# Nanobody variants against 2,3,4,5-tetrahydropyridine-2,6-dicarboxylate N-succinyltransferase

Target: MSLQQTIENIWDNRDLLQNEDSKKAIREVISLLDSGELRVAEPTENGWQVNEWVKKAVVMYFPIQKMETIEVGPFEFHDKIPLKRNYAEKGVRVVPHAIAREGSFVASGVILMPSYVNIGAYVDSGTMVDTWATVGSCAQIGKNVHLSGGVGIGGVLEPLQAAPVIIEDDCFIGSRCIVVEGVHVEREAVLGANVVLTASTKIIDVTGDEPVEIKGRVPARSVVIPGSYTKQYPAGEYQVPCALIIGQRKESTDKKTSLNDALRENNVAV

Starting nanobody, numbered sequentially along the chain: QVQLVESGGGLVQPGRSLRLSCAASGYISRFKFRAWYRQAPGKQRELVASIGPYGTTYYADSVKGRFTISRDNGKNTVYLQMNSLKPEDTAVYYCNVGVKIYWGQGTQVTVSS

Folding the sequences together gives this model.
Amino acid sequence: MSLQQTIENIWDNRDLLQNEDSKKAIREVISLLDSGELRVAEPTENGWQVNEWVKKAVVMYFPIQKMETIEVGPFEFHDKIPLKRNYAEKGVRVVPHAIAREGSFVASGVILMPSYVNIGAYVDSGTMVDTWATVGSCAQIGKNVHLSGGVGIGGVLEPLQAAPVIIEDDCFIGSRCIVVEGVHVEREAVLGANVVLTASTKIIDVTGDEPVEIKGRVPARSVVIPGSYTKQYPAGEYQVPCALIIGQRKESTDKKTSLNDALRENNVAV
Amino acid sequence: QVQLVESGGGLVQPGRSLRLSCAASGYISRFKFRAWYRQAPGKQRELVASIGPYGTTYYADSVKGRFTISRDNGKNTVYLQMNSLKPEDTAVYYCNVGVKIYWGQGTQVTVSS
């Protein structure tokens, strides 16, 4: 049986969790996630593929791990999941007191300001995870992304079929943005400060002659700001938050210049 | 830039053995996961055997008991010992480092009377 077939078999026959061979297989998946050799979701020629069997292994990792106390000077933790280690060898800068859990991947050239990276998350090279940003369980963060201060990238372990949040290469995610519920932010997008995206948040493209509404996806190179729309309720008329696509970033091999131009030309607060 | 060098393929008669080798160099040698895939003409590439970071091995049902994957960490080399070869084992065999991340060029194995 392959590793995938082994994990699927344990999932369908949970009494097998007692077996050391089963625990070893689950720990192999966690080790592969930790090194980036395996991903919860990955790009393919046909789009992103979610590897549900990997999520199954992450879920089953918790019951096979023991609670342990970790002491760090005046701080104490009591948890089942170890902290990620060996950052110097990995080429990752980690500013006190940033934490990443075992089973997250953080590529060379990443900077972790005081922030949190959860199990199953993948953070690709050159990305900045700024102060108080959170990369939730299984979230996929591309290369050269900027997660500004206080950004919340939501996690997902259950339900298994739920897609993780995906932030593709070269995106800029402004201060205090919230991106949750499997929202997909395509390459080179720019989110201004305080943009909140859930699976149900309206994303309204207002760049053309008439509005175009979408949900759950920010198209490549979109420039997005917070907005609102009027909604009628039995109790009256109210303003409901949404996101507005107000422009597009120019295609360019000079990613820094195209970002700076988009921010300036669209008057985007970050 | 990283190279995967496969060797050991060839033409053999049914019931004979071959040993495939795959040496990894450079950056990808830091990856611990190793696998062999194969692709017969007109078919999809399929996993044959893998060995994980802790040495746990996995085999396709079609090769279980006949093939053995092993590795030499000192040489960054993975091996596939293929015993009791059958005509249905005829394929191009590919070395894989990382779970489907890095691939060798492939080596032809032909099992024919």

Every structure and outcome here reflects a computed view of the interface, not a lab measurement.

## CDR1 and CDR3 around the target's Glu37

Swapping p.Phe31Ile into the binder was expected to lower affinity relative to the starting design, the initial reference. Phe31 in CDR1 had packed against the target's loop residue Glu37. The variant could not be placed reliably, so its contacts were unknown, but a branched side chain may cover Glu37 less well than a flat ring.

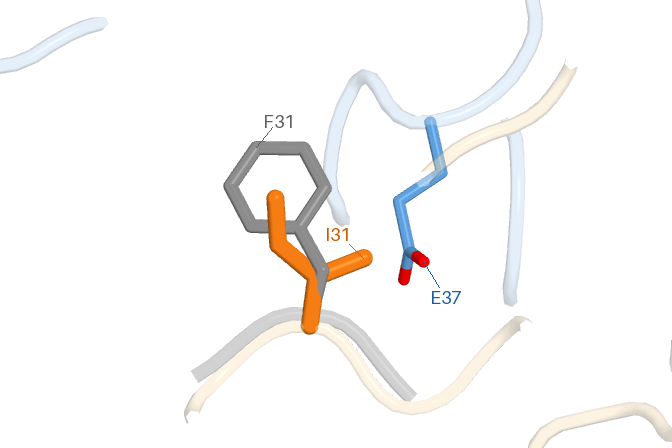
Close-up of p.Phe31Ile laid onto the reference pose, with the old side chain in gray, the new one in orange and the target's Glu37 in blue. Throughout, dashed lines are the polar contacts of just the one model drawn; a bond that most other predictions lack is treated as absent in the text.

For p.Phe33Ala, the predicted binding verdict was unfavorable. Phe33, also in CDR1, had rested on the target's helical Leu32 and made a backbone hydrogen bond to Glu37. No dependable pose emerged, though a lone methyl group would presumably leave much of that leucine uncovered.

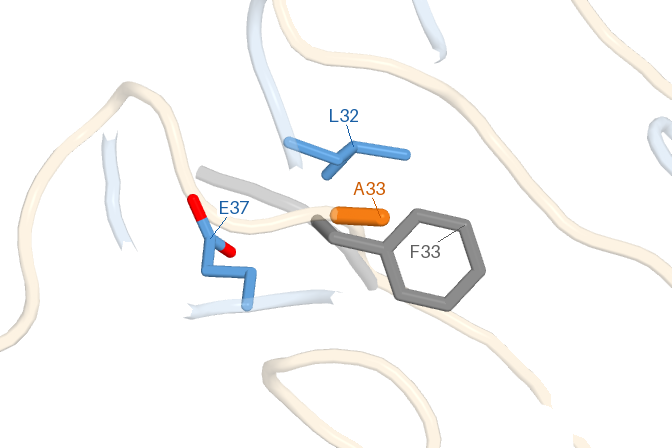
The p.Phe33Ala swap overlaid on the reference pose, with target Leu32 and Glu37.

Next to the reference, p.Val99Pro was modelled as binding worse. Val99 in CDR3 had touched the target's Leu32, Glu37 and Leu38, with a backbone-to-backbone hydrogen bond to Glu37. Proline lacks an amide hydrogen and restricts the backbone, so it may have distorted the loop, but the variant's placement was too uncertain to tell.

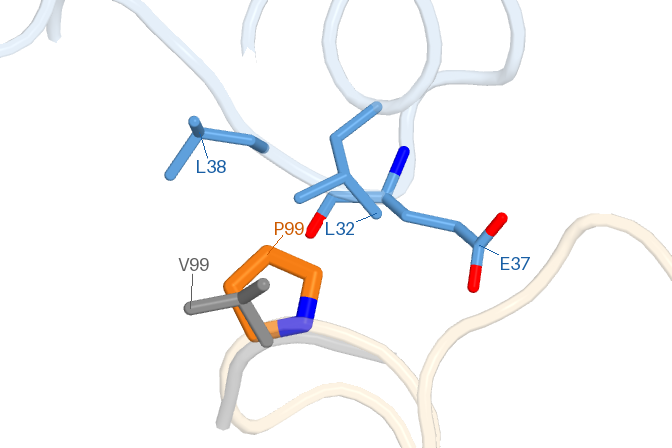
The p.Val99Pro swap on the reference pose, beside target Leu32, Glu37 and Leu38.

The computed call for p.Ile101Ala was that binding went down. Ile101 in CDR3 had also leaned on the target's Glu37. With no settled pose to inspect, my guess is that alanine was too short to reach the glutamate's nonpolar stem.

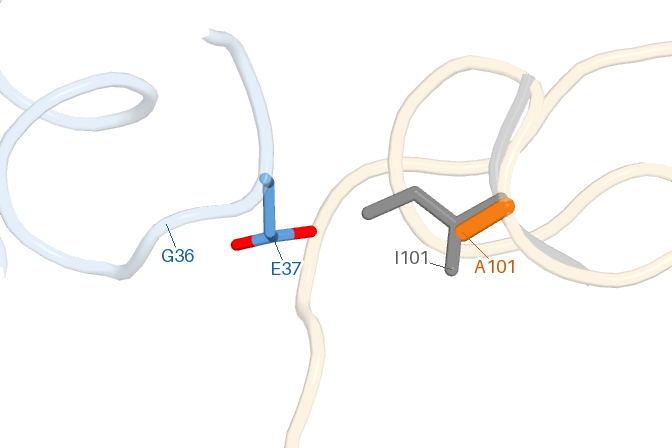
The p.Ile101Ala swap superposed on the reference pose, near target Gly36 and Glu37.

## CDR2 along the target's helix and N-terminus

The binder bearing p.Tyr54Thr was predicted to engage the target less tightly than the reference. Tyr54 had lain across the target's Lys24, Arg27, Glu28 and Ser31, with a backbone hydrogen bond to Glu28. The variant's binding mode was unresolved. Threonine is short and partly polar, probably a poor match for the long carbon stems on that helix face.

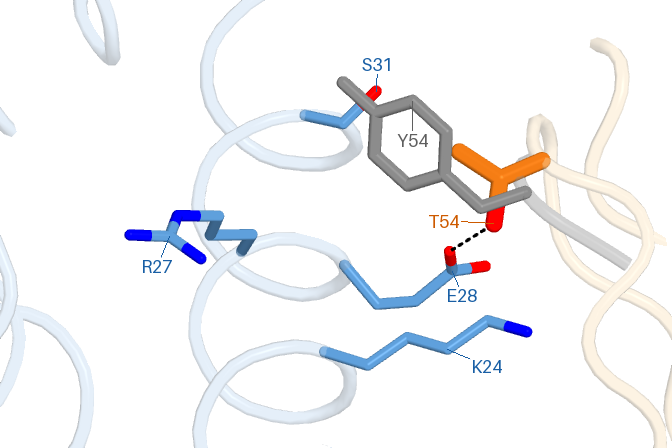
Close-up of p.Tyr54Thr with target Lys24, Arg27, Glu28 and Ser31.

Introducing p.Tyr58Arg was expected to weaken binding. Tyr58 had packed against the target's Met1, Ser2 and Leu3. Arginine replaced a rigid ring with a flexible, charged chain, which plausibly suited that partly greasy patch less well, although no trustworthy pose was available to check.

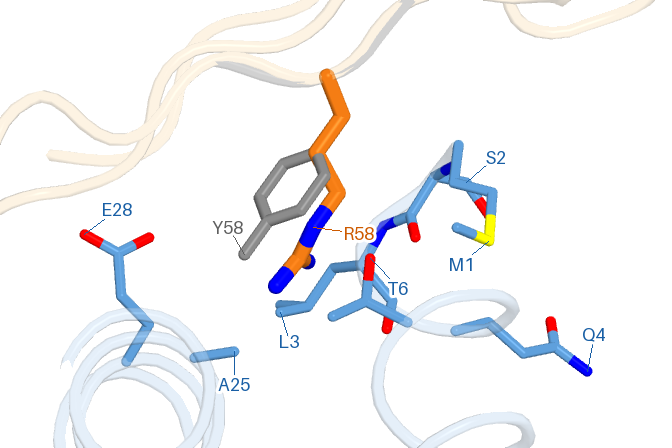
The p.Tyr58Arg swap laid onto the reference pose, with target residues including Met1, Ser2 and Leu3.

## The binder's CDR1, CDR2 and CDR3 contact positions

With p.Phe31Ser, the modelled verdict was unfavorable, and the complex was poorly defined. Serine would remove nearly all the surface that Phe31 had laid against the target's Glu37, and its hydroxyl apparently did not compensate.

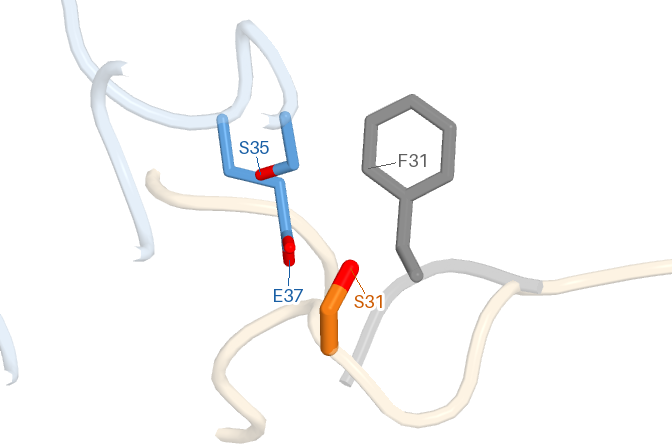
The p.Phe31Ser swap on the reference pose, beside target Ser35 and Glu37.

Compared with the reference, p.Tyr58Trp was predicted to bind worse, with no clear docking position. Since arginine had also fallen short, the target's Met1 to Leu3 stretch may need tyrosine's particular size or hydroxyl, and not just any aromatic ring.

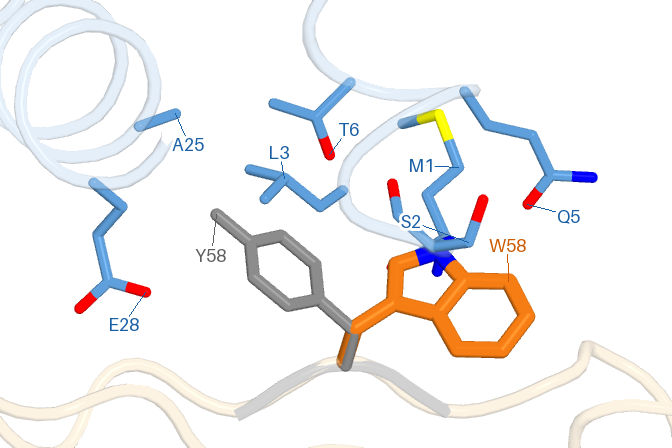
The p.Tyr58Trp swap overlaid on the reference pose, with target residues including Met1, Ser2, Leu3 and Thr6.

For p.Gly98Ser, computed binding was down. Gly98 in CDR3 had only grazed the target's Glu37, and the variant's pose was uncertain, so the contacts did not explain this one. The loop may have needed glycine's flexibility or small size.

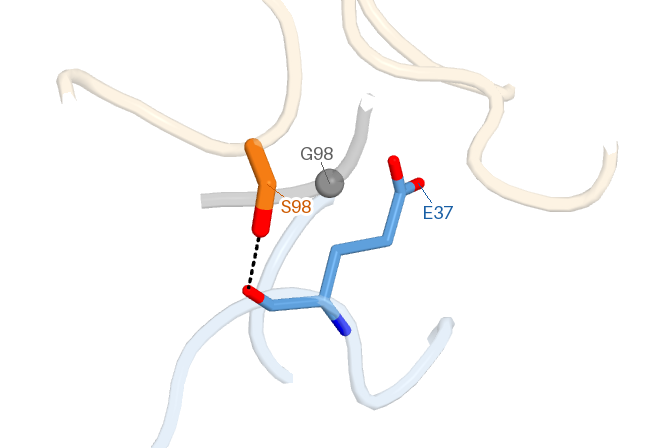
Close-up of p.Gly98Ser with target Glu37.

The p.Tyr54Asp binder was modelled as holding the target less tightly, again without a reliable placement. Aspartate might seem a natural partner for the target's Lys24 and Arg27, but Tyr54 had also packed on Glu28. Repulsion there, together with lost nonpolar surface, could account for the result.

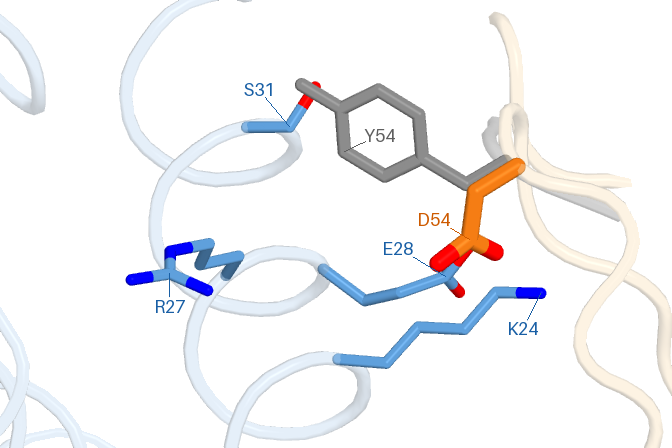
The p.Tyr54Asp swap superposed on the reference pose, with target Lys24, Arg27, Glu28 and Ser31.

The p.Phe33Ile swap was expected to reduce affinity. Its contacts could not be read with confidence, but with alanine also scoring worse, hydrophobicity alone seemed insufficient. The target's Leu32 probably preferred the broad face of a ring.

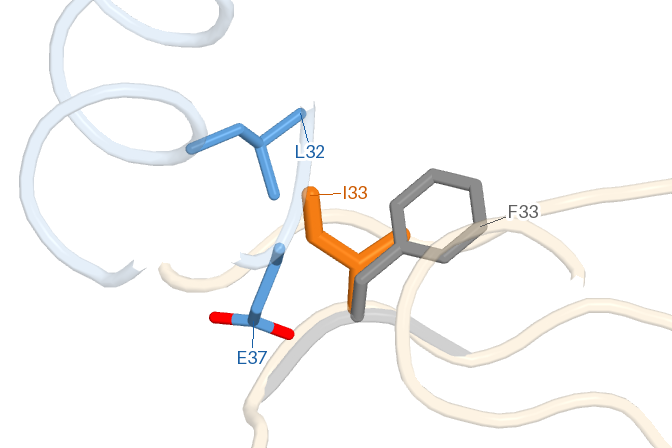
The p.Phe33Ile swap on the reference pose, beside target Leu32 and Glu37.

The predicted verdict on p.Phe31Tyr was unfavorable. Only a hydroxyl had been added to the ring that packed on the target's Glu37, yet no convincing pose emerged, and the old contact offered no clear explanation.

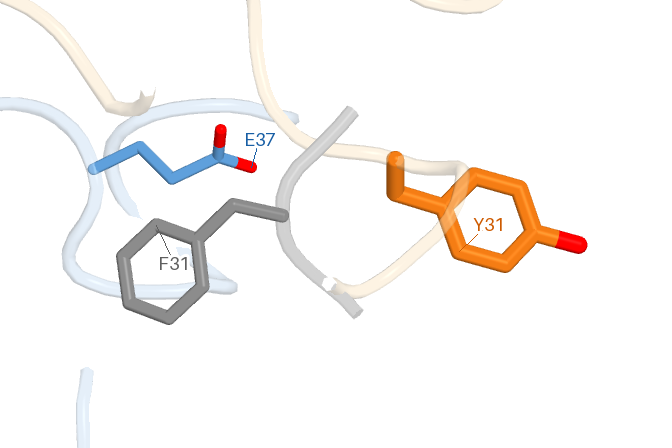
The p.Phe31Tyr swap laid onto the reference pose, next to target Glu37.

Against the reference, p.Tyr54Leu was predicted to bind far better, and it became the new reference. Leu54 kept the packing on the target's Lys24, Arg27 and Glu28 and the backbone hydrogen bond to Glu28. It gave up Ser31 but added a backbone hydrogen bond to Lys24. Over in CDR1, the binder's Arg30 now packed on the target's Ser35 and Phe105 and hydrogen-bonded to the Ser35 backbone. Leucine offers more nonpolar surface than threonine or aspartate with less bulk than tyrosine, which may have let the whole binder settle more snugly.

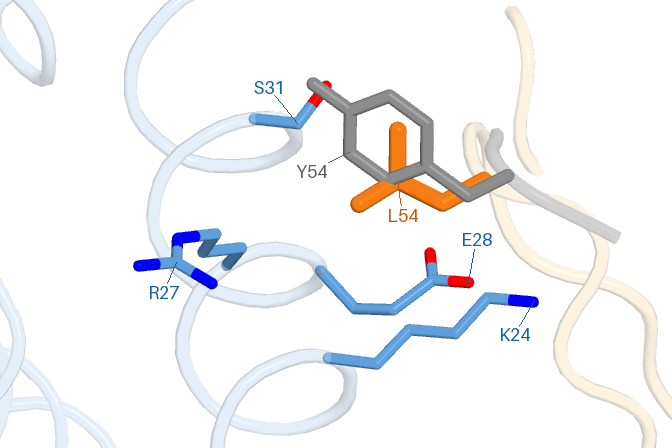
Close-up of p.Tyr54Leu with target Lys24, Arg27, Glu28 and Ser31.

## CDR1 and CDR3 at the target's Ser35 to Leu38 stretch

On the Leu54 background, the computed call for p.Phe31Ile was that binding fell sharply. Ile31 still packed on the target's Glu37, but neighboring Arg30 lost its hydrogen bond and its packing on the target's Ser35 and Phe105. This suggested that Phe31 helped hold CDR1 in position, beyond making its own contact.

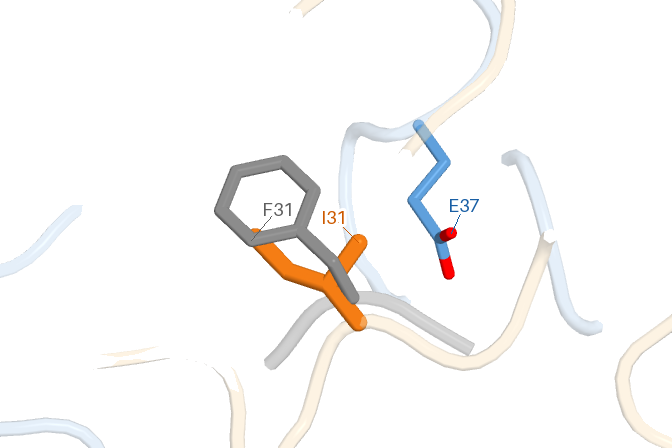
Close-up of p.Phe31Ile with target Glu37.

The binder carrying p.Val99Tyr was predicted to engage the target far more tightly, and it took over as the reference, keeping Leu54. Tyr99 retained the target's Leu38 and reached Trp53, while giving up valine's contacts with Leu32 and Glu37, including the backbone hydrogen bond. That bond was evidently dispensable here, so its loss alone may not explain the proline result.

Elsewhere, the binder's framework Leu47 gained packing on the target's Ser2, and the binder's Tyr58 gained Thr6. The binder's Tyr59 made a backbone-to-backbone hydrogen bond with the target's Met1, as it had in the starting design, while Leu54 stopped packing on Lys24. The larger ring probably made better use of the hydrophobic Leu38 and Trp53 surface and shifted how the binder sat.

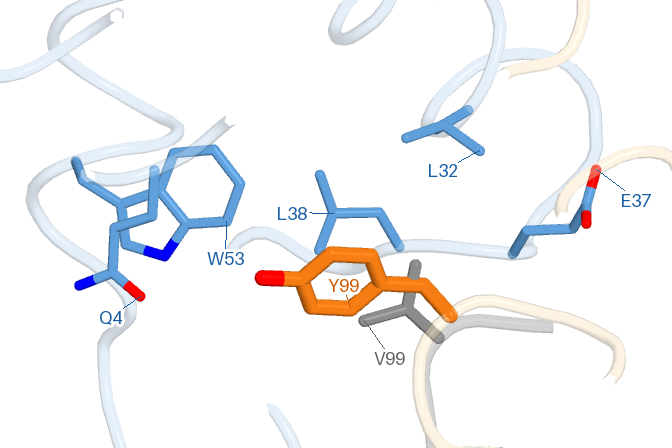
Close-up of p.Val99Tyr with target Gln4, Leu32, Glu37, Leu38 and Trp53.

Adding p.Phe33Tyr was expected to leave affinity about the same, and the reference stayed as it was. Tyr33 preserved both the packing on the target's Leu32 and the backbone hydrogen bond to Glu37. Taken with alanine and isoleucine on the earlier background, this pointed to the ring as the useful part.

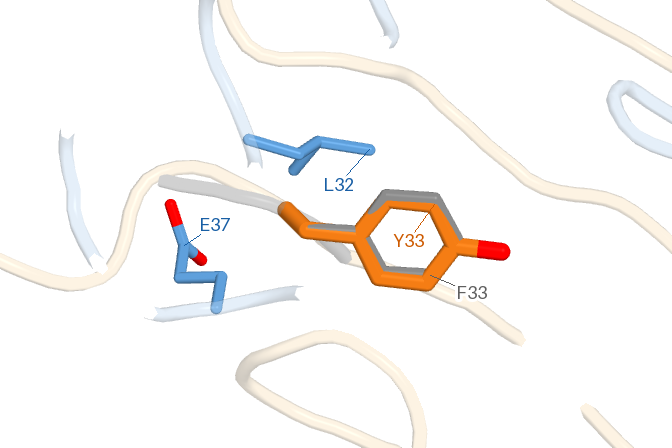
Close-up of p.Phe33Tyr with target Leu32 and Glu37.

## What this target wants from a binder

The best design was p.Tyr54Leu + p.Val99Tyr, with a confidently modelled interface and far better predicted binding than the start.

Its sequence: QVQLVESGGGLVQPGRSLRLSCAASGYISRFKFRAWYRQAPGKQRELVASIGPLGTTYYADSVKGRFTISRDNGKNTVYLQMNSLKPEDTAVYYCNVGYKIYWGQGTQVTVSS

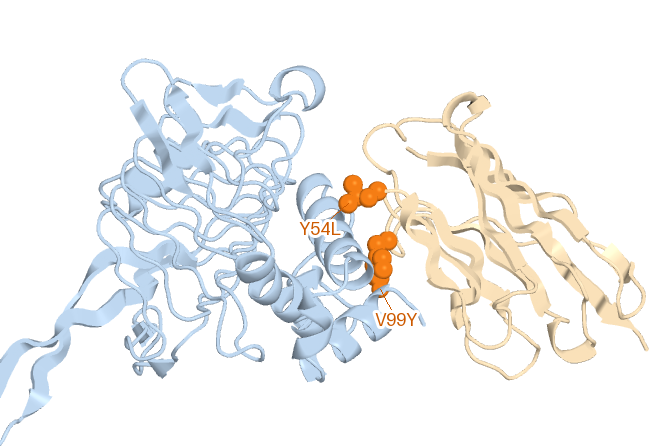
The whole final complex, with the target in pale blue, the binder in pale orange and the side chains that differ from the start as orange spheres.

The predictions favored a medium-sized aliphatic side chain, leucine, at binder position 54 against the target's Arg27, Glu28 and Ser31, and tyrosine at 99 against Leu38 and Trp53. They also favored phenylalanine at 31 and isoleucine at 101 on the target's Glu37, either phenylalanine or tyrosine at 33 over Leu32, and tyrosine at 58 along the N-terminus. Binder residues Arg30, Thr56 and Tyr59 added hydrogen bonds to the target's Ser35, Glu28 and Met1, respectively, but were never varied.

The predictions argued against short polar or acidic residues at binder position 54, non-aromatic ones at 33, and isoleucine, serine or tyrosine at 31. They also disfavored arginine or tryptophan at 58, serine at 98, proline at 99 and alanine at 101. Most of those swaps were tried only on the starting design and gave uncertain poses, so the reasons offered for them remain tentative.